Designing a minibinder for the nucleoid-associated protein JW886_01500

The starting design is a helical minibinder of 94 residues, modelled against JW886_01500, a nucleoid-associated protein from Lactobacillales.

Target sequence: MMNMQSMMKQAQKLQKQMQASQEEIANTTFVGKSAQDLVTAEFTGERKLTSLTIKSDIIDPEDPDTLQDLVADAVNDALTQIEKITEQKMGKFSKGLPF

Starting binder sequence: SAEDRELRRLLKAAMHKVADYNDAKAHRRDTRGPIRATRAALFELAEFVGEHADVDDAEDFFEGLIDMLPEALIQREVRARMERVLARLRRRAQ

Predicted complex (target, then binder):
Amino acid sequence: MMNMQSMMKQAQKLQKQMQASQEEIANTTFVGKSAQDLVTAEFTGERKLTSLTIKSDIIDPEDPDTLQDLVADAVNDALTQIEKITEQKMGKFSKGLPF
Amino acid sequence: SAEDRELRRLLKAAMHKVADYNDAKAHRRDTRGPIRATRAALFELAEFVGEHADVDDAEDFFEGLIDMLPEALIQREVRARMERVLARLRRRAQ
């Protein structure tokens, strides 16, 4: 006689753990910053930009490329943080299952 | 029993593919590979259940899978396979 109910409960517990980890990431705010904190970008773990802050000191109409670079740096810093935490919290499930 | 060990192996393999899907989705990578791999694992699991369980146990087990897994992984092909397994079991019970 197979222990189908017990095995299903173990699988359901594992799925709930994976969902909880994903929800934790989704509900976390990630803050990316450029050099000298001149640009700050805030993202959700679902990769939605929720805030972009630019210090007025770097706003120069004669040099738009510097602003663009700093914005890209802040954005990419936040996205890299999301990738790292996602690997930490979700990658363990792909490497070995507890049951 | 040998059936318990094999069921555990097949379910564990399917859940490993589910984890691959969740990982790809969380990383915003292509999920088509993990979806196909999960489907293949679920087909094998469903056929094993059909060979070793009665119809009531199979129904409960398939409902449990459908209820807990992401919709992207329980597509029409998976549902159709489960229904064919159940139809086969019902015929054997007659």

The binder's first helix runs from the target's Met2 and Met7, past Ala11, Leu14 and Phe99, to Glu87 and Arg47. Its second and third helices cover target Met2, Met4 and Met8. All structures and effects on binding described here are computed, not measured. Each variant is built on and compared with the template, the best design so far.

1. Does K12F/M15L improve or worsen binding? Binder Lys12 touches target Leu97 and Phe99, hydrogen-bonding to the latter's backbone, while binder Met15 meets target Ala11, Leu14 and Phe99. Prediction: it worsens binding. Phe12 reaches target Gln10, Ala11, Leu14 and Phe99 but loses Leu97 and the hydrogen bond, and Leu15 keeps only Ala11. The long, flexible originals may fit better, though either mutation could be responsible.

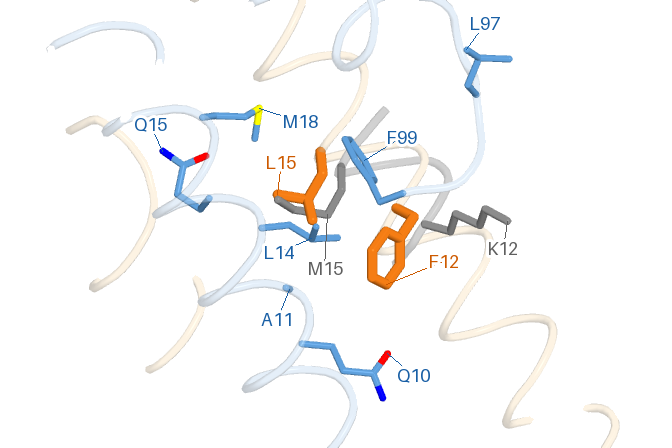
K12F/M15L is shown near target Ala11, Leu14, Leu97 and Phe99, with old side chains gray, new ones orange and target residues blue. Dashes in these pictures mark polar contacts in a single prediction; the discussion ignores those that don't recur across predictions.

2. Should D20S/A26T be prioritized? Binder Asp20 hydrogen-bonds to target Ser94, and the backbone of Ala26 to target Arg47. Prediction: no, binding falls. Ser20 has no lasting partner, and Thr26 bonds to target Gln22 instead of Arg47. The new contacts apparently fail to make up for those lost.

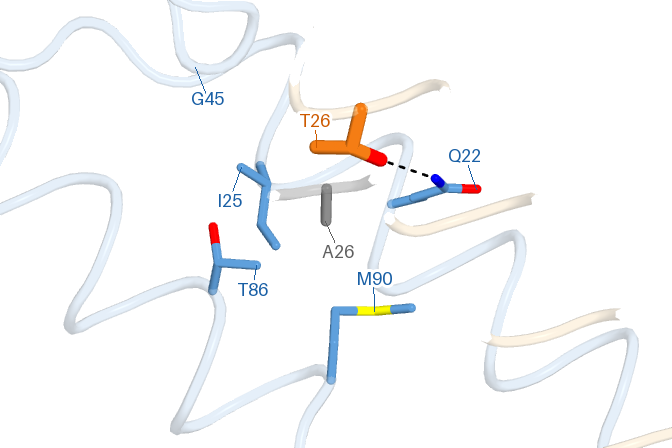
A26T is shown with target Gln22, Ile25, Thr86 and Met90.

3. How does H27D/G64L affect affinity? Binder His27 rests against target Thr86 and Glu87 and hydrogen-bonds to the glutamate, while Gly64 grazes target Met8 and Gln12. Prediction: affinity decreases sharply. The variant cannot be placed reliably on the target, so its contacts are unknown. Repulsion between Asp27 and target Glu87 is a plausible cause, but it is not separated from the leucine's effect.

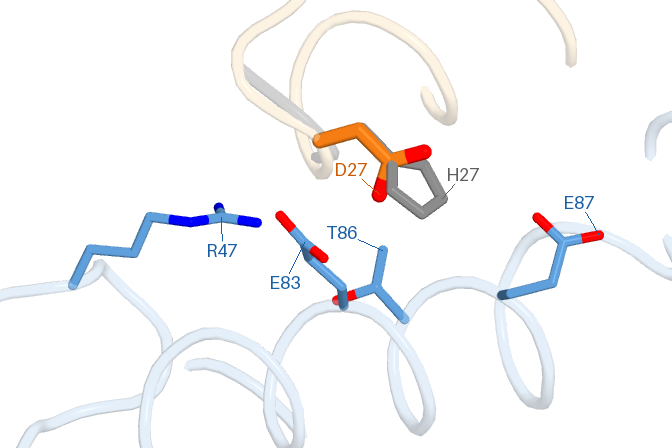
H27D, laid onto the template's pose, is shown with target Arg47, Glu83, Thr86 and Glu87.

4. Does K25F leave binding unchanged? Binder Lys25 only brushes target Gln22. Prediction: yes, essentially unchanged. The phenylalanine makes the same faint contact, probably too peripheral to bury its ring. The starting design remains the template.

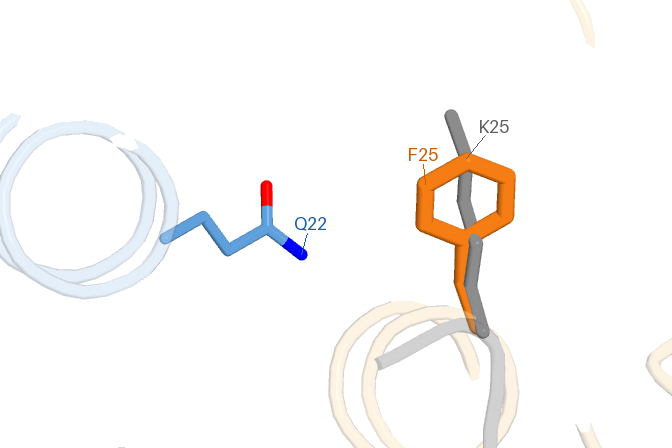
K25F is shown beside target Gln22.

5. Is binding better or worse with H27R/R28I? Binder His27 contacts target Thr86 and Glu87. Binder Arg28, in the following loop, hydrogen-bonds to the backbone of target Glu46 but lies against the like-charged Arg47. Prediction: better, and this variant becomes the template. Arg27 lies against target Glu87, and Ile28 against Arg47. The pair likely helps by placing a positive charge beside an acid and removing one from beside an arginine, though neither mutation is tested alone.

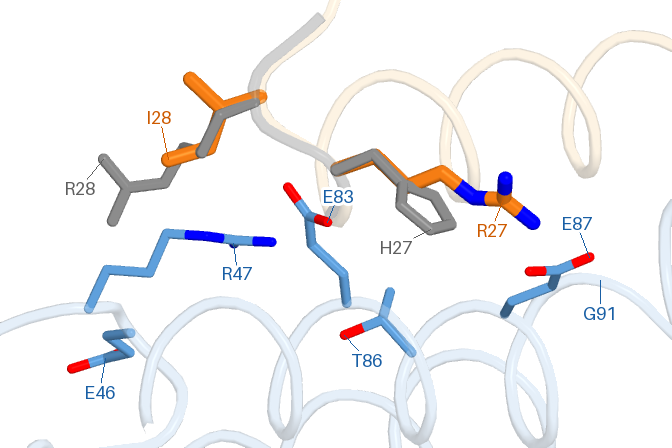
H27R/R28I is shown with target Glu46, Arg47, Thr86 and Glu87.

6. Does D60E deserve priority? Binder Asp60, in the third helix, has no consistent contact with the target. Prediction: not particularly, as binding stays about level. The longer glutamate reaches target Gln5 and hydrogen-bonds to it. An exposed bond competes with water, which may be why it adds so little.

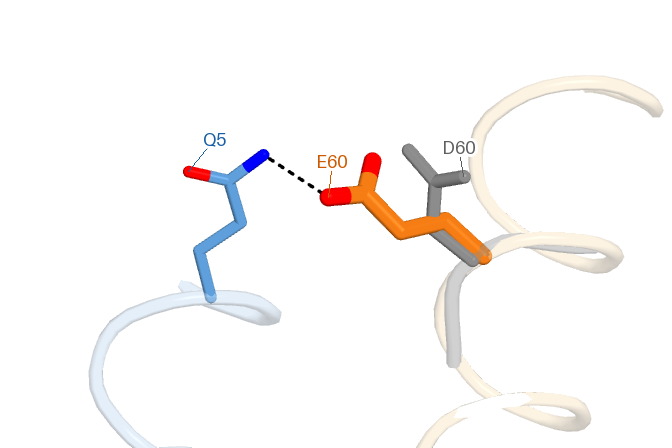
D60E is shown beside target Gln5.

7. What does D57Y/M68Q do to affinity? Binder Asp57 touches target Met4, and Met68 lies across target Met8, Ala11 and Gln12. Prediction: affinity drops steeply. Tyr57 contacts target Met1 and Met4 and bonds to the backbone of Met2, but Gln68 retains only Gln12, and binder Leu7 and Val49 lose target Met4. The polar glutamine may leave a hydrophobic patch uncovered, or the bulky tyrosine may disturb the packing around that methionine.

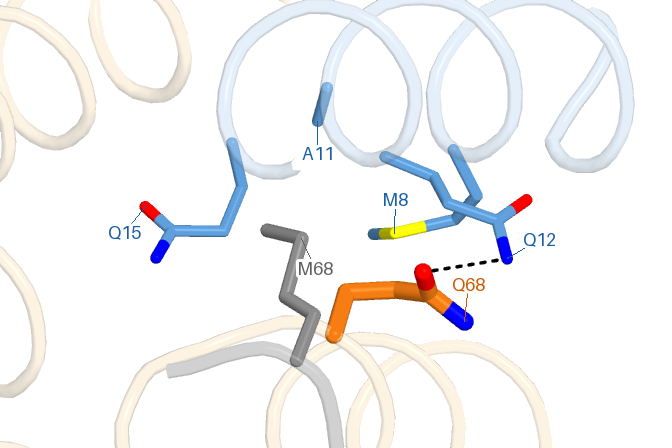
M68Q is shown with target Met8, Ala11, Gln12 and Gln15.

8. Does binding stay the same with N22Y? Binder Asn22 makes only glancing contact with target Gln15, Met18 and Met90. Prediction: no, binding goes up, and N22Y joins the template. Tyr22 hydrogen-bonds to target Gln15 and rests against Met18, Gln19 and Gln22. Its ring and hydroxyl seem to suit this partly oily, partly polar stretch of helix. The gain comes even though binder Asp20 loses its bond to target Ser94, suggesting that bond is dispensable.

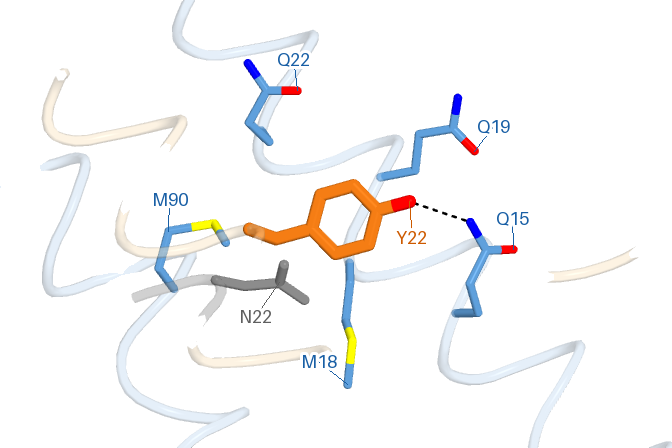
N22Y is shown with target Gln15, Met18, Gln19, Gln22 and Met90.

9. Does G64F help or hurt binding? Binder Gly64 scarcely reaches target Met8 and Gln12. Prediction: neither, it looks neutral. Phe64 settles against both, but binder Ala53 loses target Met4 and the backbone of Met68 loses its bond to target Gln15, perhaps cancelling the gain. This tolerance of bulk points toward H27D as the likelier problem in variant 3.

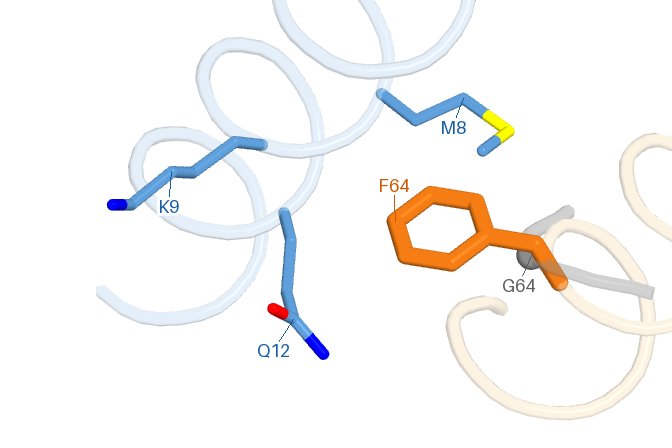
G64F is shown with target Met8, Lys9 and Gln12.

10. Is R8L worth prioritizing? In the template, binder Arg8 lies against target Met7 and Phe99. Prediction: not especially, since binding barely moves. Leucine keeps both contacts, suggesting that the arginine's hydrocarbon stem matters more here than its charge.

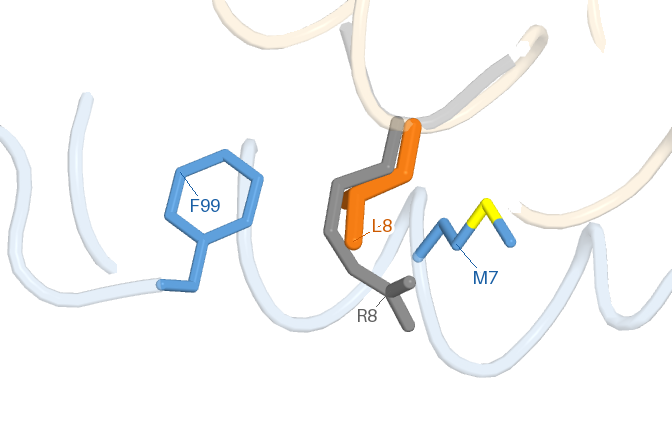
R8L is shown with target Met7 and Phe99.

11. How does affinity respond to L7W/I28W? Binder Leu7 sits among target Met2, Met4 and Met7, and Ile28 now touches target Glu46. Prediction: affinity decreases. Both tryptophans keep these partners, with Trp7 adding target Asn3 and Trp28 adding Arg47. However, binder Asp4, Arg8 and Ala19 lose target Met7, Phe99 and Met18, respectively. One or both large rings may be shifting the first helix out of place.

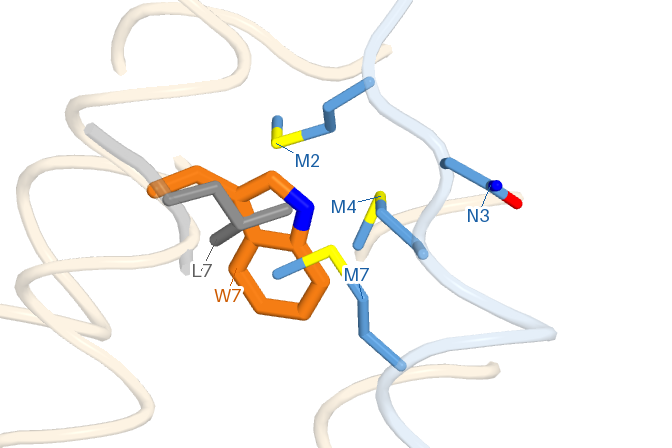
L7W is shown with target Met2, Asn3, Met4 and Met7.

12. Does H52N/L65F leave binding as it is? Binder His52 touches target Met2, and Leu65 touches target Met8. Prediction: yes, about the same. Each replacement keeps its partner, perhaps because flexible methionines adapt to different shapes.

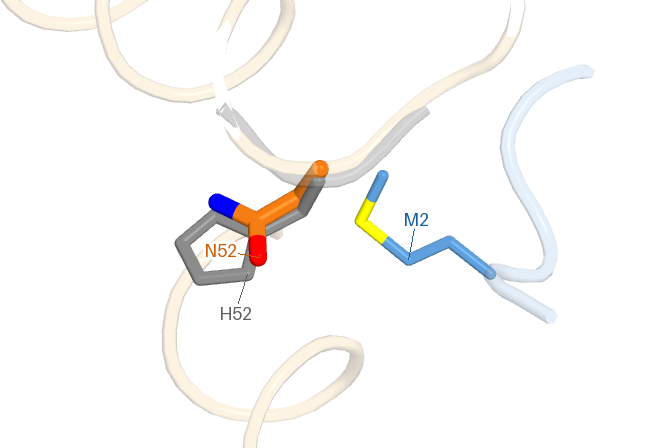
H52N is shown beside target Met2.

13. Does A19G strengthen or weaken binding? Binder Ala19 nestles against target Met18 and Phe93. Prediction: neither to any clear degree. Glycine loses Phe93 and only skims Met18, so the alanine's methyl group seems to contribute little.

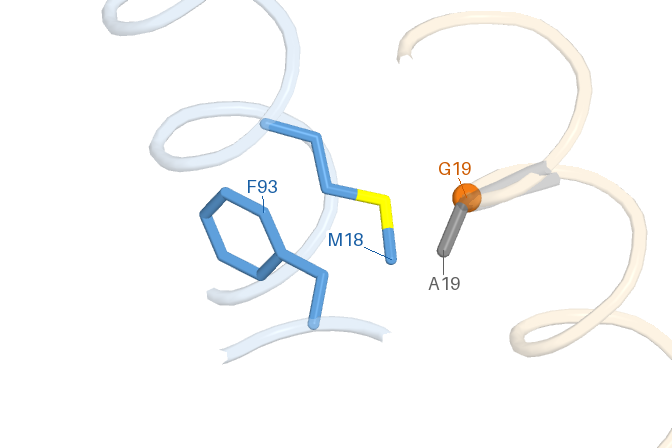
A19G is shown with target Met18 and Phe93.

14. Should A53W/D57M move up the queue? Binder Ala53, in a loop, and Asp57 both touch target Met4. Prediction: there is no particular reason, as binding is about unchanged. Trp53 keeps that contact, while Met57 finds no stable partner and binder Val49 loses target Met4. The extra hydrophobic bulk appears to cover nothing new.

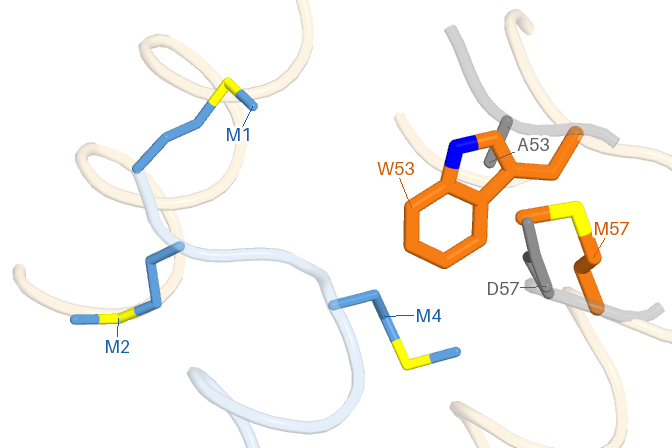
A53W/D57M is shown with target Met1, Met2 and Met4.

15. What is the effect of M15F/A19I on affinity? Binder Met15 contacts target Ala11, Leu14, Gln15 and Phe99, and Ala19 contacts target Met18 and Phe93. Prediction: affinity decreases greatly. Phe15 adds target Met18 and Ile19 adds Leu97, while binder Leu11 loses target Ala11. The longer contact list does not explain the drop, but enlarging two side chains one helical turn apart may overfill the center of the interface.

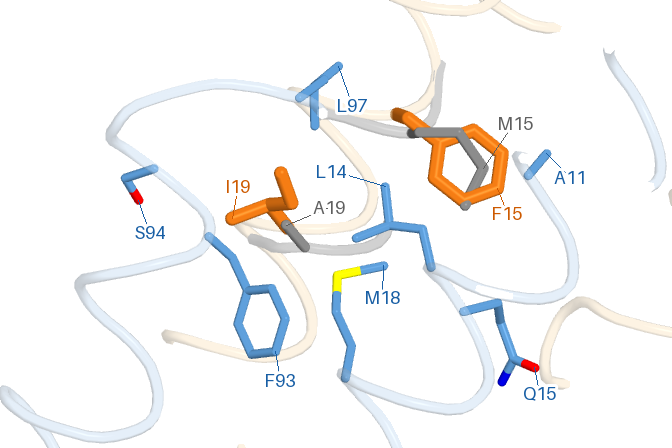
M15F/A19I is shown with target Ala11, Leu14, Met18, Phe93 and Leu97.

16. Is binding unaffected by D57Q? Binder Asp57 sits against target Met4. Prediction: yes, it is much the same. Glutamine keeps the contact, so the negative charge appears unnecessary. With variant 14, this makes loss of the aspartate an unlikely cause of the drop in variant 7, leaving M68Q or the tyrosine's bulk.

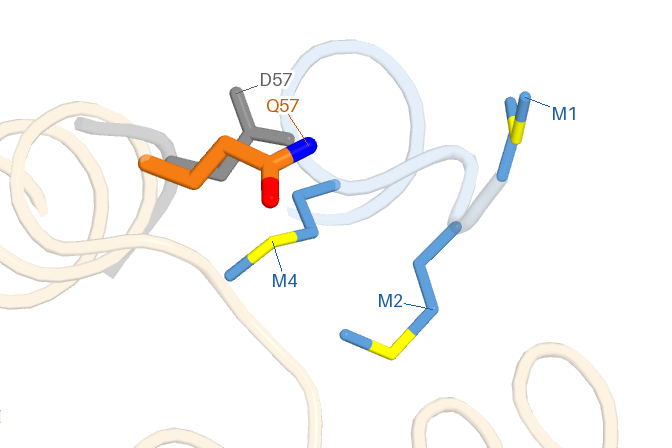
D57Q is shown with target Met1, Met2 and Met4.

17. Does L65Q improve or worsen binding? Binder Leu65 touches target Met8. Prediction: neither, it appears neutral. Glutamine still meets Met8, and the backbone of binder Gly64 gains a hydrogen bond to target Gln12. Since phenylalanine is also tolerated, position 65 seems undemanding.

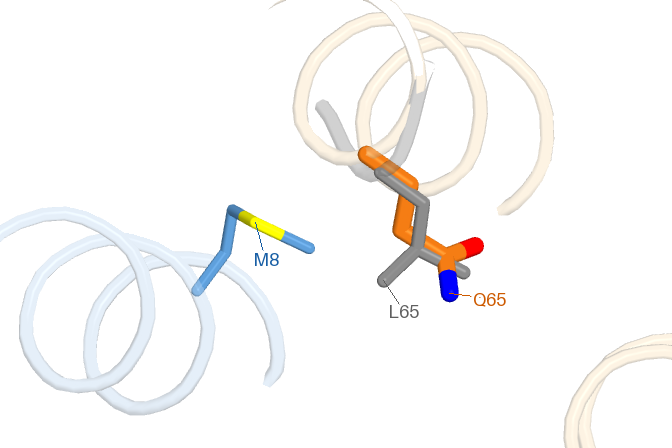
L65Q is shown beside target Met8.

The best design overall is variant 8, carrying N22Y/H27R/R28I. It is predicted to bind far better than the starting design, with a confidently modelled interface in which binder Arg27 forms a salt bridge with target Glu87.

Final binder sequence: SAEDRELRRLLKAAMHKVADYYDAKARIRDTRGPIRATRAALFELAEFVGEHADVDDAEDFFEGLIDMLPEALIQREVRARMERVLARLRRRAQ

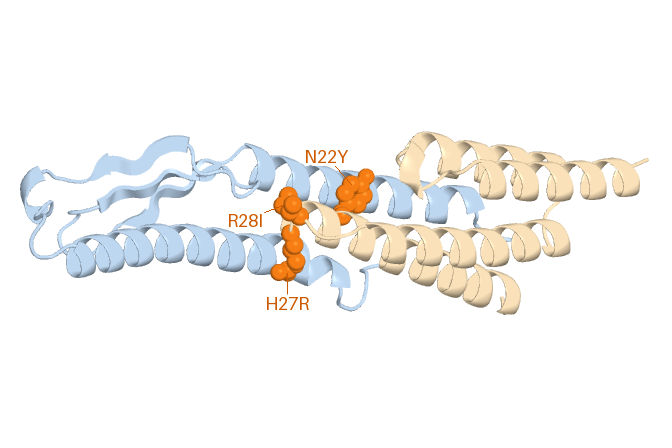
The whole final complex is shown with the target pale blue, the binder pale orange and the side chains that differ from the start as orange spheres.

The predictions favor a binder that covers the target's methionine-rich surface without crowding it. Binder Leu7, Leu11, Met15, Phe61 and Met68 provide that hydrophobic cover, while Lys12 holds the backbone of target Phe99. They also favor tyrosine at binder position 22, spanning target Gln15 to Gln22, and a positive residue at 27 facing target Glu87, paired with a moderately sized, uncharged one at 28 near target Glu46 and Arg47.

Binder positions 8, 25, 52, 53, 60, 64 and 65 accept some substitutions with no predicted gain, and 57 accepts glutamine or methionine. The changes to avoid all come from paired mutations, so each is a suspect only: an acid at 27, glutamine at 68 with tyrosine at 57, tryptophans at 7 and 28, larger side chains at 15 and 19, and the K12F/M15L and D20S/A26T pairs. On this target, the predictions favor matched shape and charge over simply adding contacts.